Substitutions in a nanobody designed against Enterococcus PTS lactose transporter subunit IIA

Target, PTS lactose transporter subunit IIA from Enterococcus: MTQDEINEVAMQMILHAGNGRNLIKEALEKMDEDFFVEGEAQLKDAKKELNLAHNAQTKVVQYSMENPVDINLLFTHAQDTLMTILSEYNIAKQLFKLYYKISKIGG

Starting nanobody (VHH), numbered sequentially along the chain: EVQLVESGGGLVKPGGSLRLSCAASGFSLSHMILAWFRQAPGKEREFVSAIMDEFLKAYARSVKGRFTISRDNAKNSLYLQMNSLRAEDTAVYYCAALMRAAGLSNPGYSFYWGQGTLVTVSS

Backbone model:
């Protein structure tokens, strides 16, 4: 893989991770309003975007296992971005369970 | 109030040139990763170019050698010089600003997008 190809993958990772994060934010807003069906659907859509980002990342990682690759700062930033948002996604899933429990206590 | 505003789009013939500008207000572009993306009708938004620091630039293979990204931190602006334009470059062009070294919460909201500027390359 060339540096240009790595940069294109990195920017695709950032694009899809960012789309996923927007959906996570919207999902949390829906859960806060007790729209749990909508919130859960948006978390599923967020996971789809994060999977696209992860699949892009995997192509570079798999290539690098068998070939010398100079990883650059842009790809490092893209990985940091993806990992941060994956962590936010996992926390948002846990918050969904908490919001749901709270809604049952009140009612 | 945070805004990115693109300008400089228009109609141009194949082989021609355009210069796109993106001005930020309400925040500083310094120390951010800045990028151009584009979206052609019926297609997904795709990467065009990024500038990480004044020394580090990236280009999609389809535009390398024809497009040049630059930034002017004093004017809080991002630029894209587009030369040797082709019909396939027809798209709405978006500027984006991305946090480079994120604080704990704010970079989670840090995908700032402009409204887009239309570039049409046609005979």
């Amino acid at each position: 893989m060339t540096q240009d190809e790595i940069n294109e993958v990195a920017m695709q990772m950032i694009l899809h991770a960012g789309n996923g994060r927007n959906l996570i934010k919207e999902a949390l807003e829906k859960m806060d309003e007790d729209f749990f069906v909508e919130g859960e659907a948006q978390l599923k859509d967020a996971k789809k975007e994060l999977n696209l980002a992860h699949n892009a990342q995997t192509k570079v990682v798999q290539y690098s296992m068998e070939n010398p690759v100079d990883i650059n700062l842009l790809f490092t930033h893209a990985q940091d971005t993806l990992m941060t948002i994956l962590s936010e996604y996992n926390i948002a899933k846990q918050l969904f369970k908490l919001y749901y429990k709270i809604s049952k206590i009140g009612g | 109030e945070v805004q990115l505003v693109e300008s400089g789009g228009g109609l141009v013939k194949p082989g021609g040139s355009l210069r796109l500008s993106c001005a930020a207000s309400g925040f500083s572009l310094s120390h951010m990763i800045l990028a151009w993306f584009r979206q052609a009708p019926g297609k997904e938004r795709e990467f065009v170019s990024a500038i990480m620091d004044e020394f580090l630039k990236a280009y999609a293979r389809s535009v390398k050698g024809r497009f040049t990204i630059s930034r002017d931190n004093a004017k809080n602006s991002l630029y894209l010089q587009m030369n040797s334009l082709r019909a396939e470059d027809t798209a709405v062009y978006y500027c984006a600003a991305l946090m480079r070294a994120a604080g704990l919460s704010n970079p989670g909201y840090s995908f700032y997008w402009g409204q887009g500027t239309l570039v049409t390359v046609s005979s």

All structures and outcomes here are computed predictions, and none has been tested by experiment.

Variant 1. I33L changes a CDR1 residue of the starting binder that rests against target His77. The substitution is predicted to improve binding and is carried forward in the parent sequence. Leu33 contacts target Met11 and Leu74 instead. Moving the side chain's branch one carbon outward probably lets the same hydrophobic bulk fit better against these two nonpolar residues.

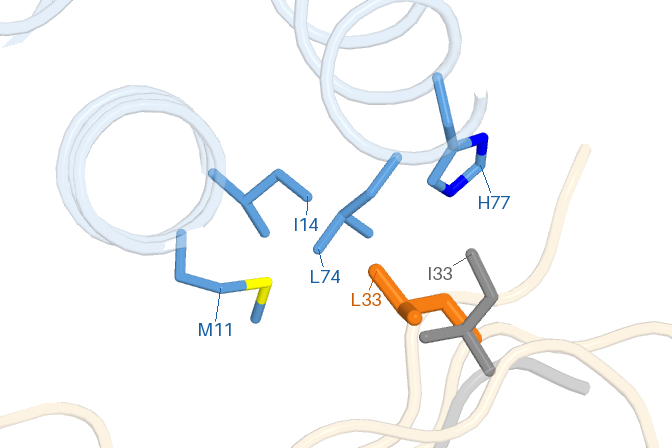
I33L is shown with the old side chain in gray, the new one in orange, and target Met11, Ile14, Leu74 and His77 in blue. Dashes in these pictures mark polar contacts in a single prediction; the discussion ignores those that don't recur across predictions.

Variant 2. L33H/Y109W replaces Leu33, which touches target Met11 and Leu74, and CDR3 Tyr109, which lies against target Thr81 and Thr84 and makes a backbone hydrogen bond with Arg21. The variant ranks lower than the parent sequence. His33 meets target His77, while Trp109 contacts target Arg21 and Glu88. Losing the nonpolar contacts at 33 or the tyrosine's fit at 109 could each account for the decline.

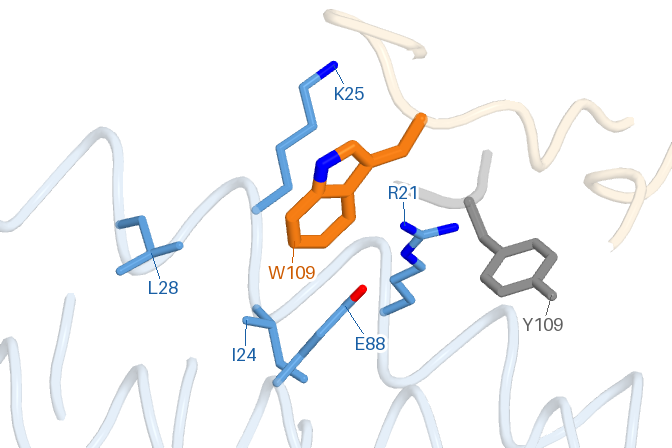
Y109W is shown near target Arg21, Lys25 and Glu88, with the old binder laid onto the new pose.

Variant 3. A50L/Y109N alters CDR2 Ala50, which sits against target Met11, and Tyr109, the partner of target Arg21, Thr81 and Thr84. The pair is predicted to impair binding severely. The binder cannot be placed reliably, so its new contacts are unknown. Leucine may crowd target Met11, or asparagine may be too small to stand in for the aromatic ring.

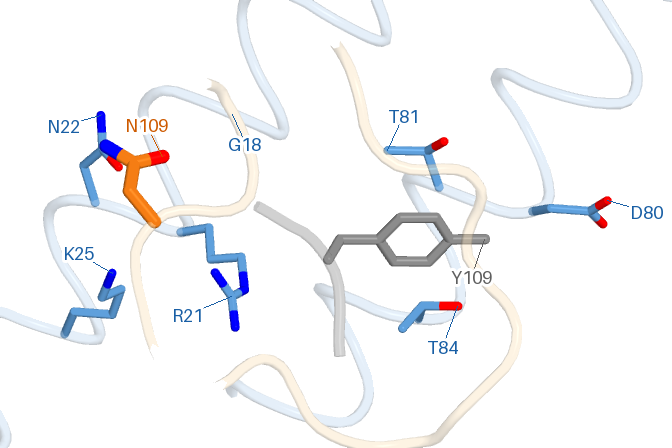
Y109N is laid onto the parent's pose, near target Arg21, Thr81 and Thr84.

Variant 4. A35T/S110Y enlarges two residues with only marginal contacts: CDR1 Ala35 near target Met11, and CDR3 Ser110 near target Arg21. This variant ranks far lower and yields no dependable model of the complex. A small residue with little contact need not have free space around it, and either substitution could add more bulk than its site allows.

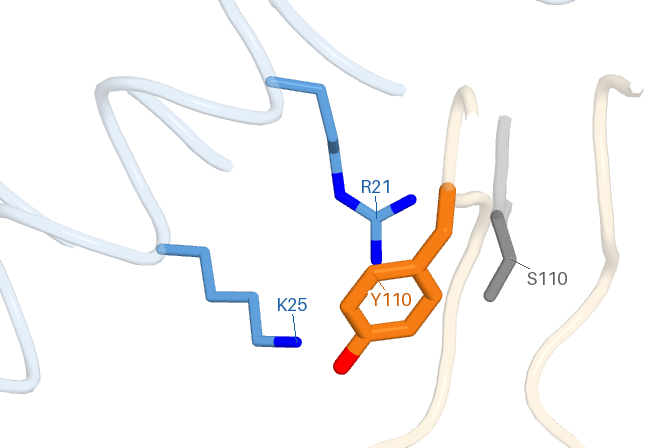
S110Y is shown beside target Arg21 and Lys25.

Variant 5. A50I changes only the binder alanine that touches target Met11. It is predicted to impair binding. The binding geometry becomes uncertain, but a plausible reading is that the space next to Met11 is too tight for a branched side chain.

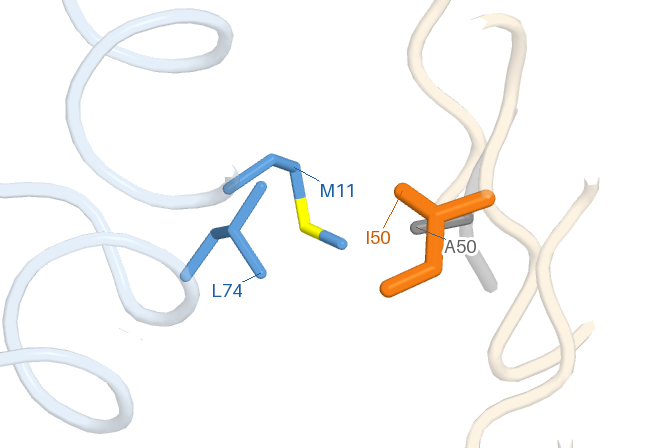
A50I is shown with target Met11 and Leu74.

Variant 6. L98I/S110Y replaces CDR3 Leu98, which leans on target His77, and Ser110, which grazes target Arg21. The result ranks far below the parent sequence, with no trustworthy placement on the target. Tyr110 is shared with variant 4 and falls under suspicion, although isoleucine's branch near the backbone could also disturb the base of the loop.

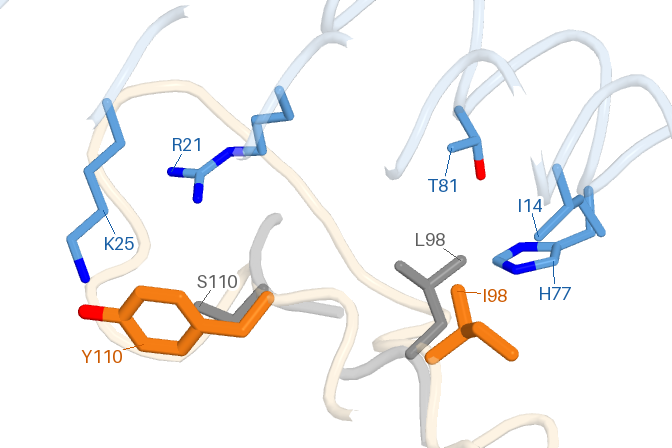
L98I/S110Y is shown with target Ile14, Arg21, Lys25, His77 and Thr81.

Variant 7. S110L acts alone on the binder serine that just reaches target Arg21. It ranks higher, and the parent sequence now carries I33L/S110L. Leu110 makes fuller contact with Arg21. Arginine has a nonpolar stretch beneath its charged tip, which likely offers a useful surface for leucine.

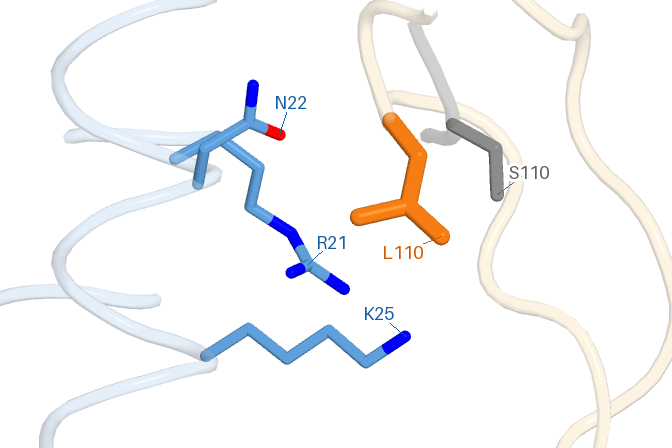
S110L is shown with target Arg21, Asn22 and Lys25.

Variant 8. Y109Q/L110Y changes neighbors in CDR3: Tyr109, which in this parent contacts target Thr81, and Leu110, which contacts target Arg21. Binding is predicted to be greatly impaired, and the model is too uncertain to assign contacts. Every variant with Tyr110 has ranked far lower, and every replacement of Tyr109 has lost ground, but neither kind of change appears alone, so the cause stays unresolved.

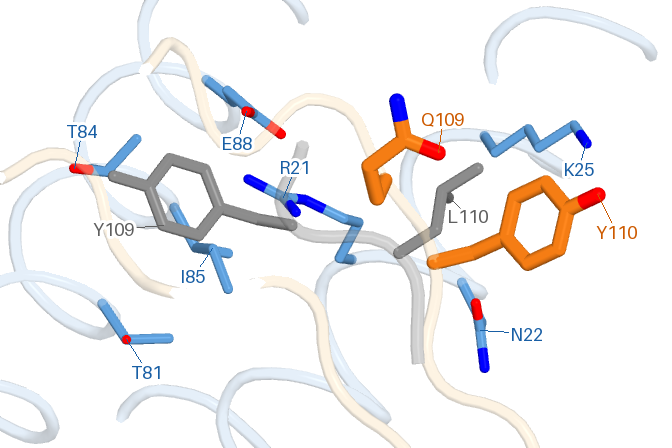
Y109Q/L110Y is shown among target residues including Arg21, Asn22, Thr81 and Thr84.

Variant 9. A50G removes the methyl group with which binder Ala50 meets target Met11. The variant ranks far lower, and no reliable bound arrangement emerges. Glycine may leave a gap and loosen the backbone. Together with A50I, this suggests a narrow size requirement that alanine meets.

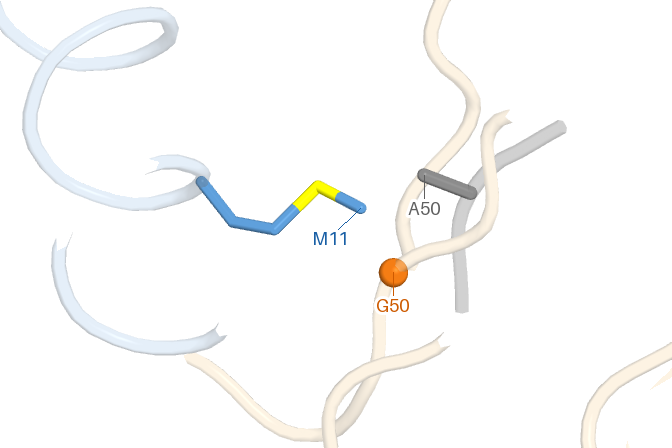
A50G is shown next to target Met11.

Variant 10. F111L replaces a CDR3 ring that lies against target Ile14 and Gly18. The substitution is predicted to impair binding. Leu111 touches target Leu15 in place of those two residues. Glycine leaves a shallow spot on a helix, and a broad phenyl ring probably covers this region better than leucine does.

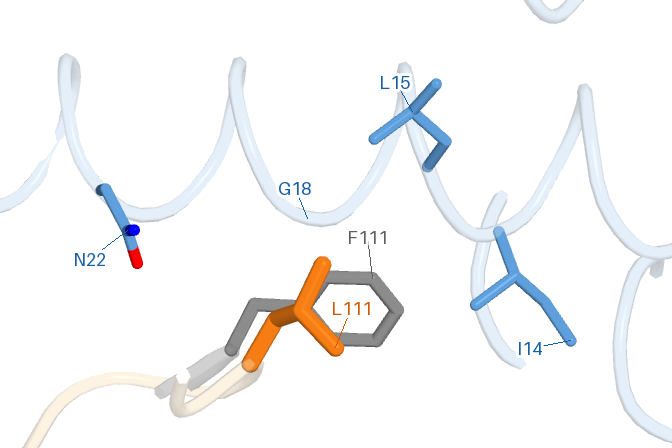
F111L is shown with target Ile14, Leu15, Gly18 and Asn22.

Variant 11. L98E/L110T puts polar residues in place of two binder leucines, Leu98 against target His77 and Leu110 against target Arg21. The pair is predicted to improve binding, and the parent sequence becomes I33L/L98E/S110T relative to the start. Glu98 keeps the His77 contact and adds a hydrogen bond to it. Thr110 sits against target Gly18 and Asn22, hydrogen bonding to the latter. In CDR2, Met52 trades target His77 for Leu73, and Leu56 gains target Asn72 and Leu74. The new polar bonds and the adjusted CDR2 fit may both help, though this variant cannot separate the two substitutions.

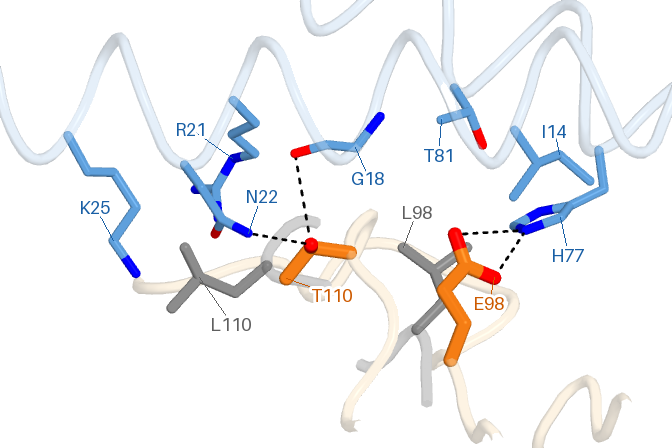
L98E/L110T is shown with target residues including Gly18, Arg21, Asn22 and His77.

Variant 12. L33N/A101V changes Leu33, now in contact with target Met11, Ile14 and Leu74, and CDR3 Ala101, which brushes target His77. It ranks far lower than the new parent sequence. Asn33 hydrogen bonds to His77, and Val101 finds no consistent partner. Binder Met52 also loses target Leu73, and Leu56 loses target Asn72 and Leu74. The hydrogen bond seems a poor exchange for the hydrophobic cluster, although Val101 may contribute to the drop.

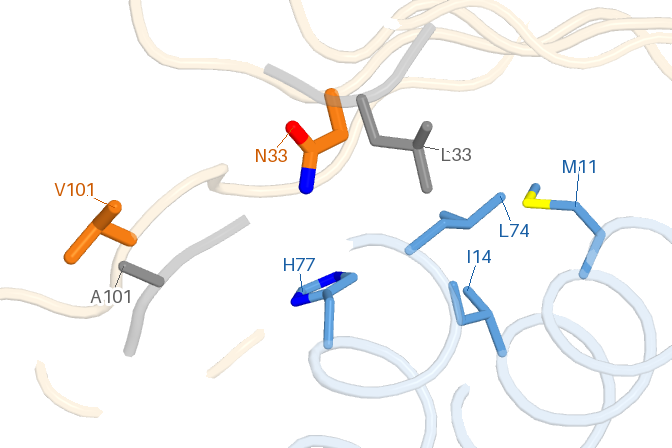
L33N/A101V is shown with target Met11, Ile14, Leu74 and His77.

Variant 13. L56I/E98L alters CDR2 Leu56, which spans target Asn72, Leu73 and Leu74, and Glu98, the hydrogen-bond partner of target His77. Together they are predicted to impair binding substantially. Ile56 retains only Leu73, Leu98 scarcely reaches target Ile14 and His77, and binder Met52 returns to His77. Several contacts gained in variant 11 are undone, and either substitution could be responsible for the lower rank.

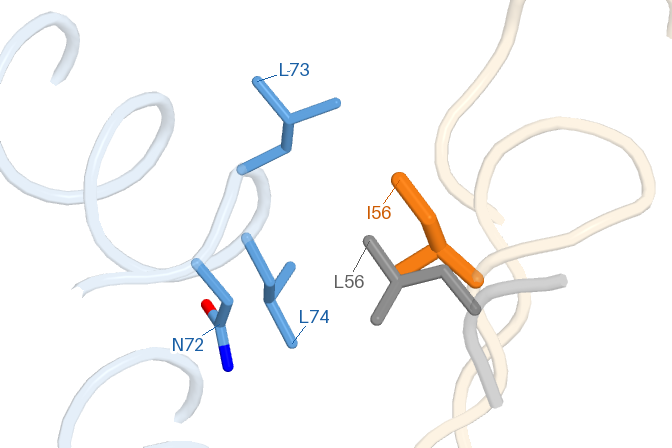
L56I is shown with target Asn72, Leu73 and Leu74.

Variant 14. L33W places a large aromatic residue where binder Leu33 meets target Met11, Ile14 and Leu74. The variant ranks far lower. Trp33 keeps Leu74 and reaches target His77 but gives up Met11 and Ile14, and CDR2 loses the same contacts as in variant 12. Hydrophobicity alone appears insufficient: the indole is probably too bulky to sit here without displacing its neighbors.

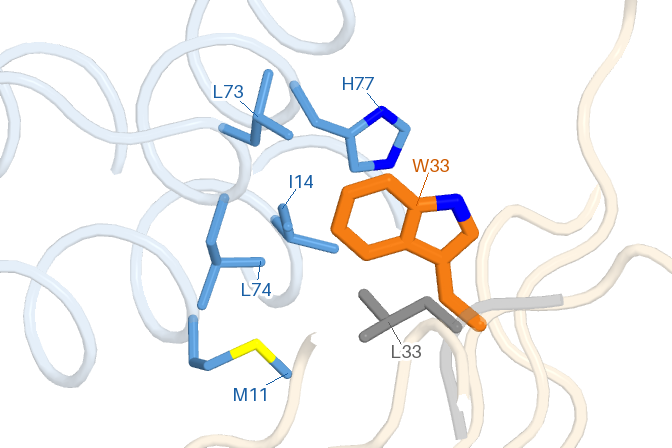
L33W is shown with target Met11, Ile14, Leu73, Leu74 and His77.

Variant 15. Y59H/E98M replaces CDR2 Tyr59, in faint contact with target Glu8, and Glu98, which touches and hydrogen bonds to target His77. The pair is predicted to impair binding. His59 stays just as peripheral, while Met98 moves to target Ile14. Binder Met99 gains a backbone hydrogen bond to His77 and Phe111 gains target Gly18, but Leu56 loses target Asn72. Loss of the glutamate's hydrogen bond is a likely cause, though an effect of His59 cannot be excluded.

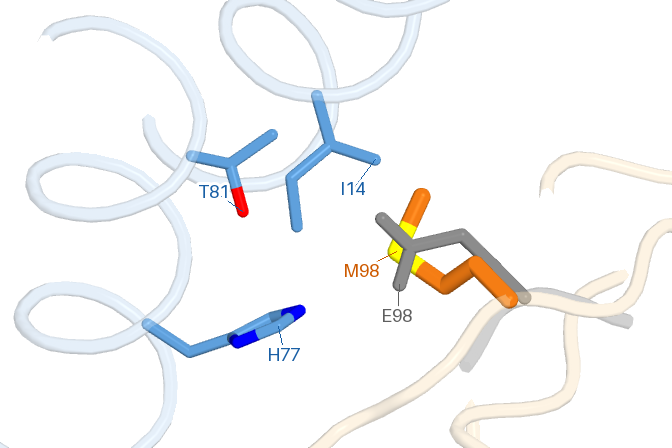
E98M is shown with target Ile14, His77 and Thr81.

Variant 16. T110V swaps a hydroxyl for a methyl group on binder Thr110, which contacts target Gly18 and hydrogen bonds to Asn22. Predicted binding is essentially unchanged, and the parent sequence keeps threonine. Val110 rests on target Arg21 instead. The Asn22 hydrogen bond thus appears dispensable, perhaps because contact with Arg21 compensates.

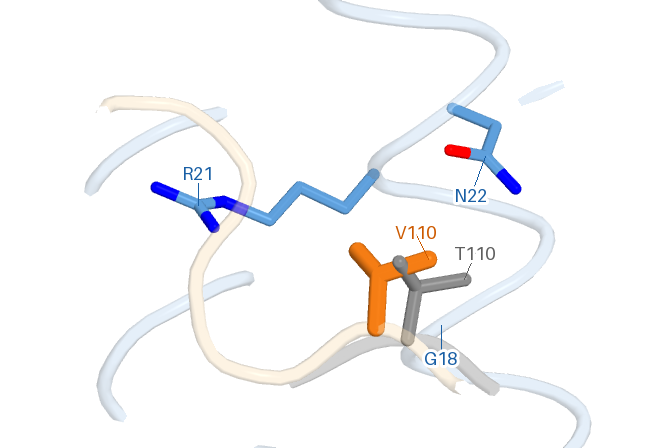
T110V is shown with target Gly18, Arg21 and Asn22.

The best design overall is variant 11, which carries I33L/L98E/S110T. It ranks far higher than the starting nanobody, and its interface is predicted with moderate confidence.

Final sequence: EVQLVESGGGLVKPGGSLRLSCAASGFSLSHMLLAWFRQAPGKEREFVSAIMDEFLKAYARSVKGRFTISRDNAKNSLYLQMNSLRAEDTAVYYCAAEMRAAGLSNPGYTFYWGQGTLVTVSS

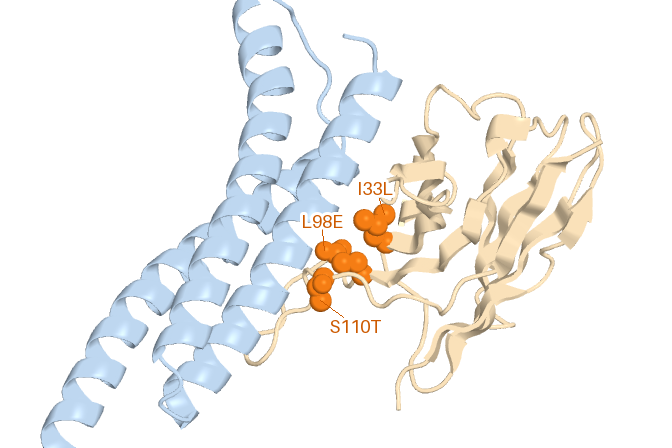
The whole final complex is shown with the target in pale blue, the binder in pale orange, and the I33L/L98E/S110T side chains as orange spheres.

The predictions favor a binder that covers the target's nonpolar helical surface with closely fitting side chains. Leucine at binder position 33 joins target Met11, Ile14 and Leu74, and alanine at 50 fits beside Met11. Phenylalanine at 111 covers target Ile14 and Leu15, while binder Met52 and Leu56 engage target Leu73 and Leu74. The framework extends this patch with Phe37, Phe47 and Trp113. It also supplies salt bridges, from Arg61 to target Glu5 and Glu8 and from Lys64 to target Asp4, though no variant tests these framework residues.

In CDR3, the favored design offers target His77 a hydrogen bond from Glu98 and lays Tyr109 across target Arg21, Thr81, Thr84 and Ile85. Both preferences rest on paired substitutions. Binder position 110 is more permissive, with leucine ranking above serine and valine about level with threonine.

The predictions argue most directly against tryptophan at binder position 33, glycine or isoleucine at 50, and leucine at 111. With less certainty, since each comes with a second substitution, they also disfavor polar residues at 33, replacement of Glu98 or Tyr109, and tyrosine at 110.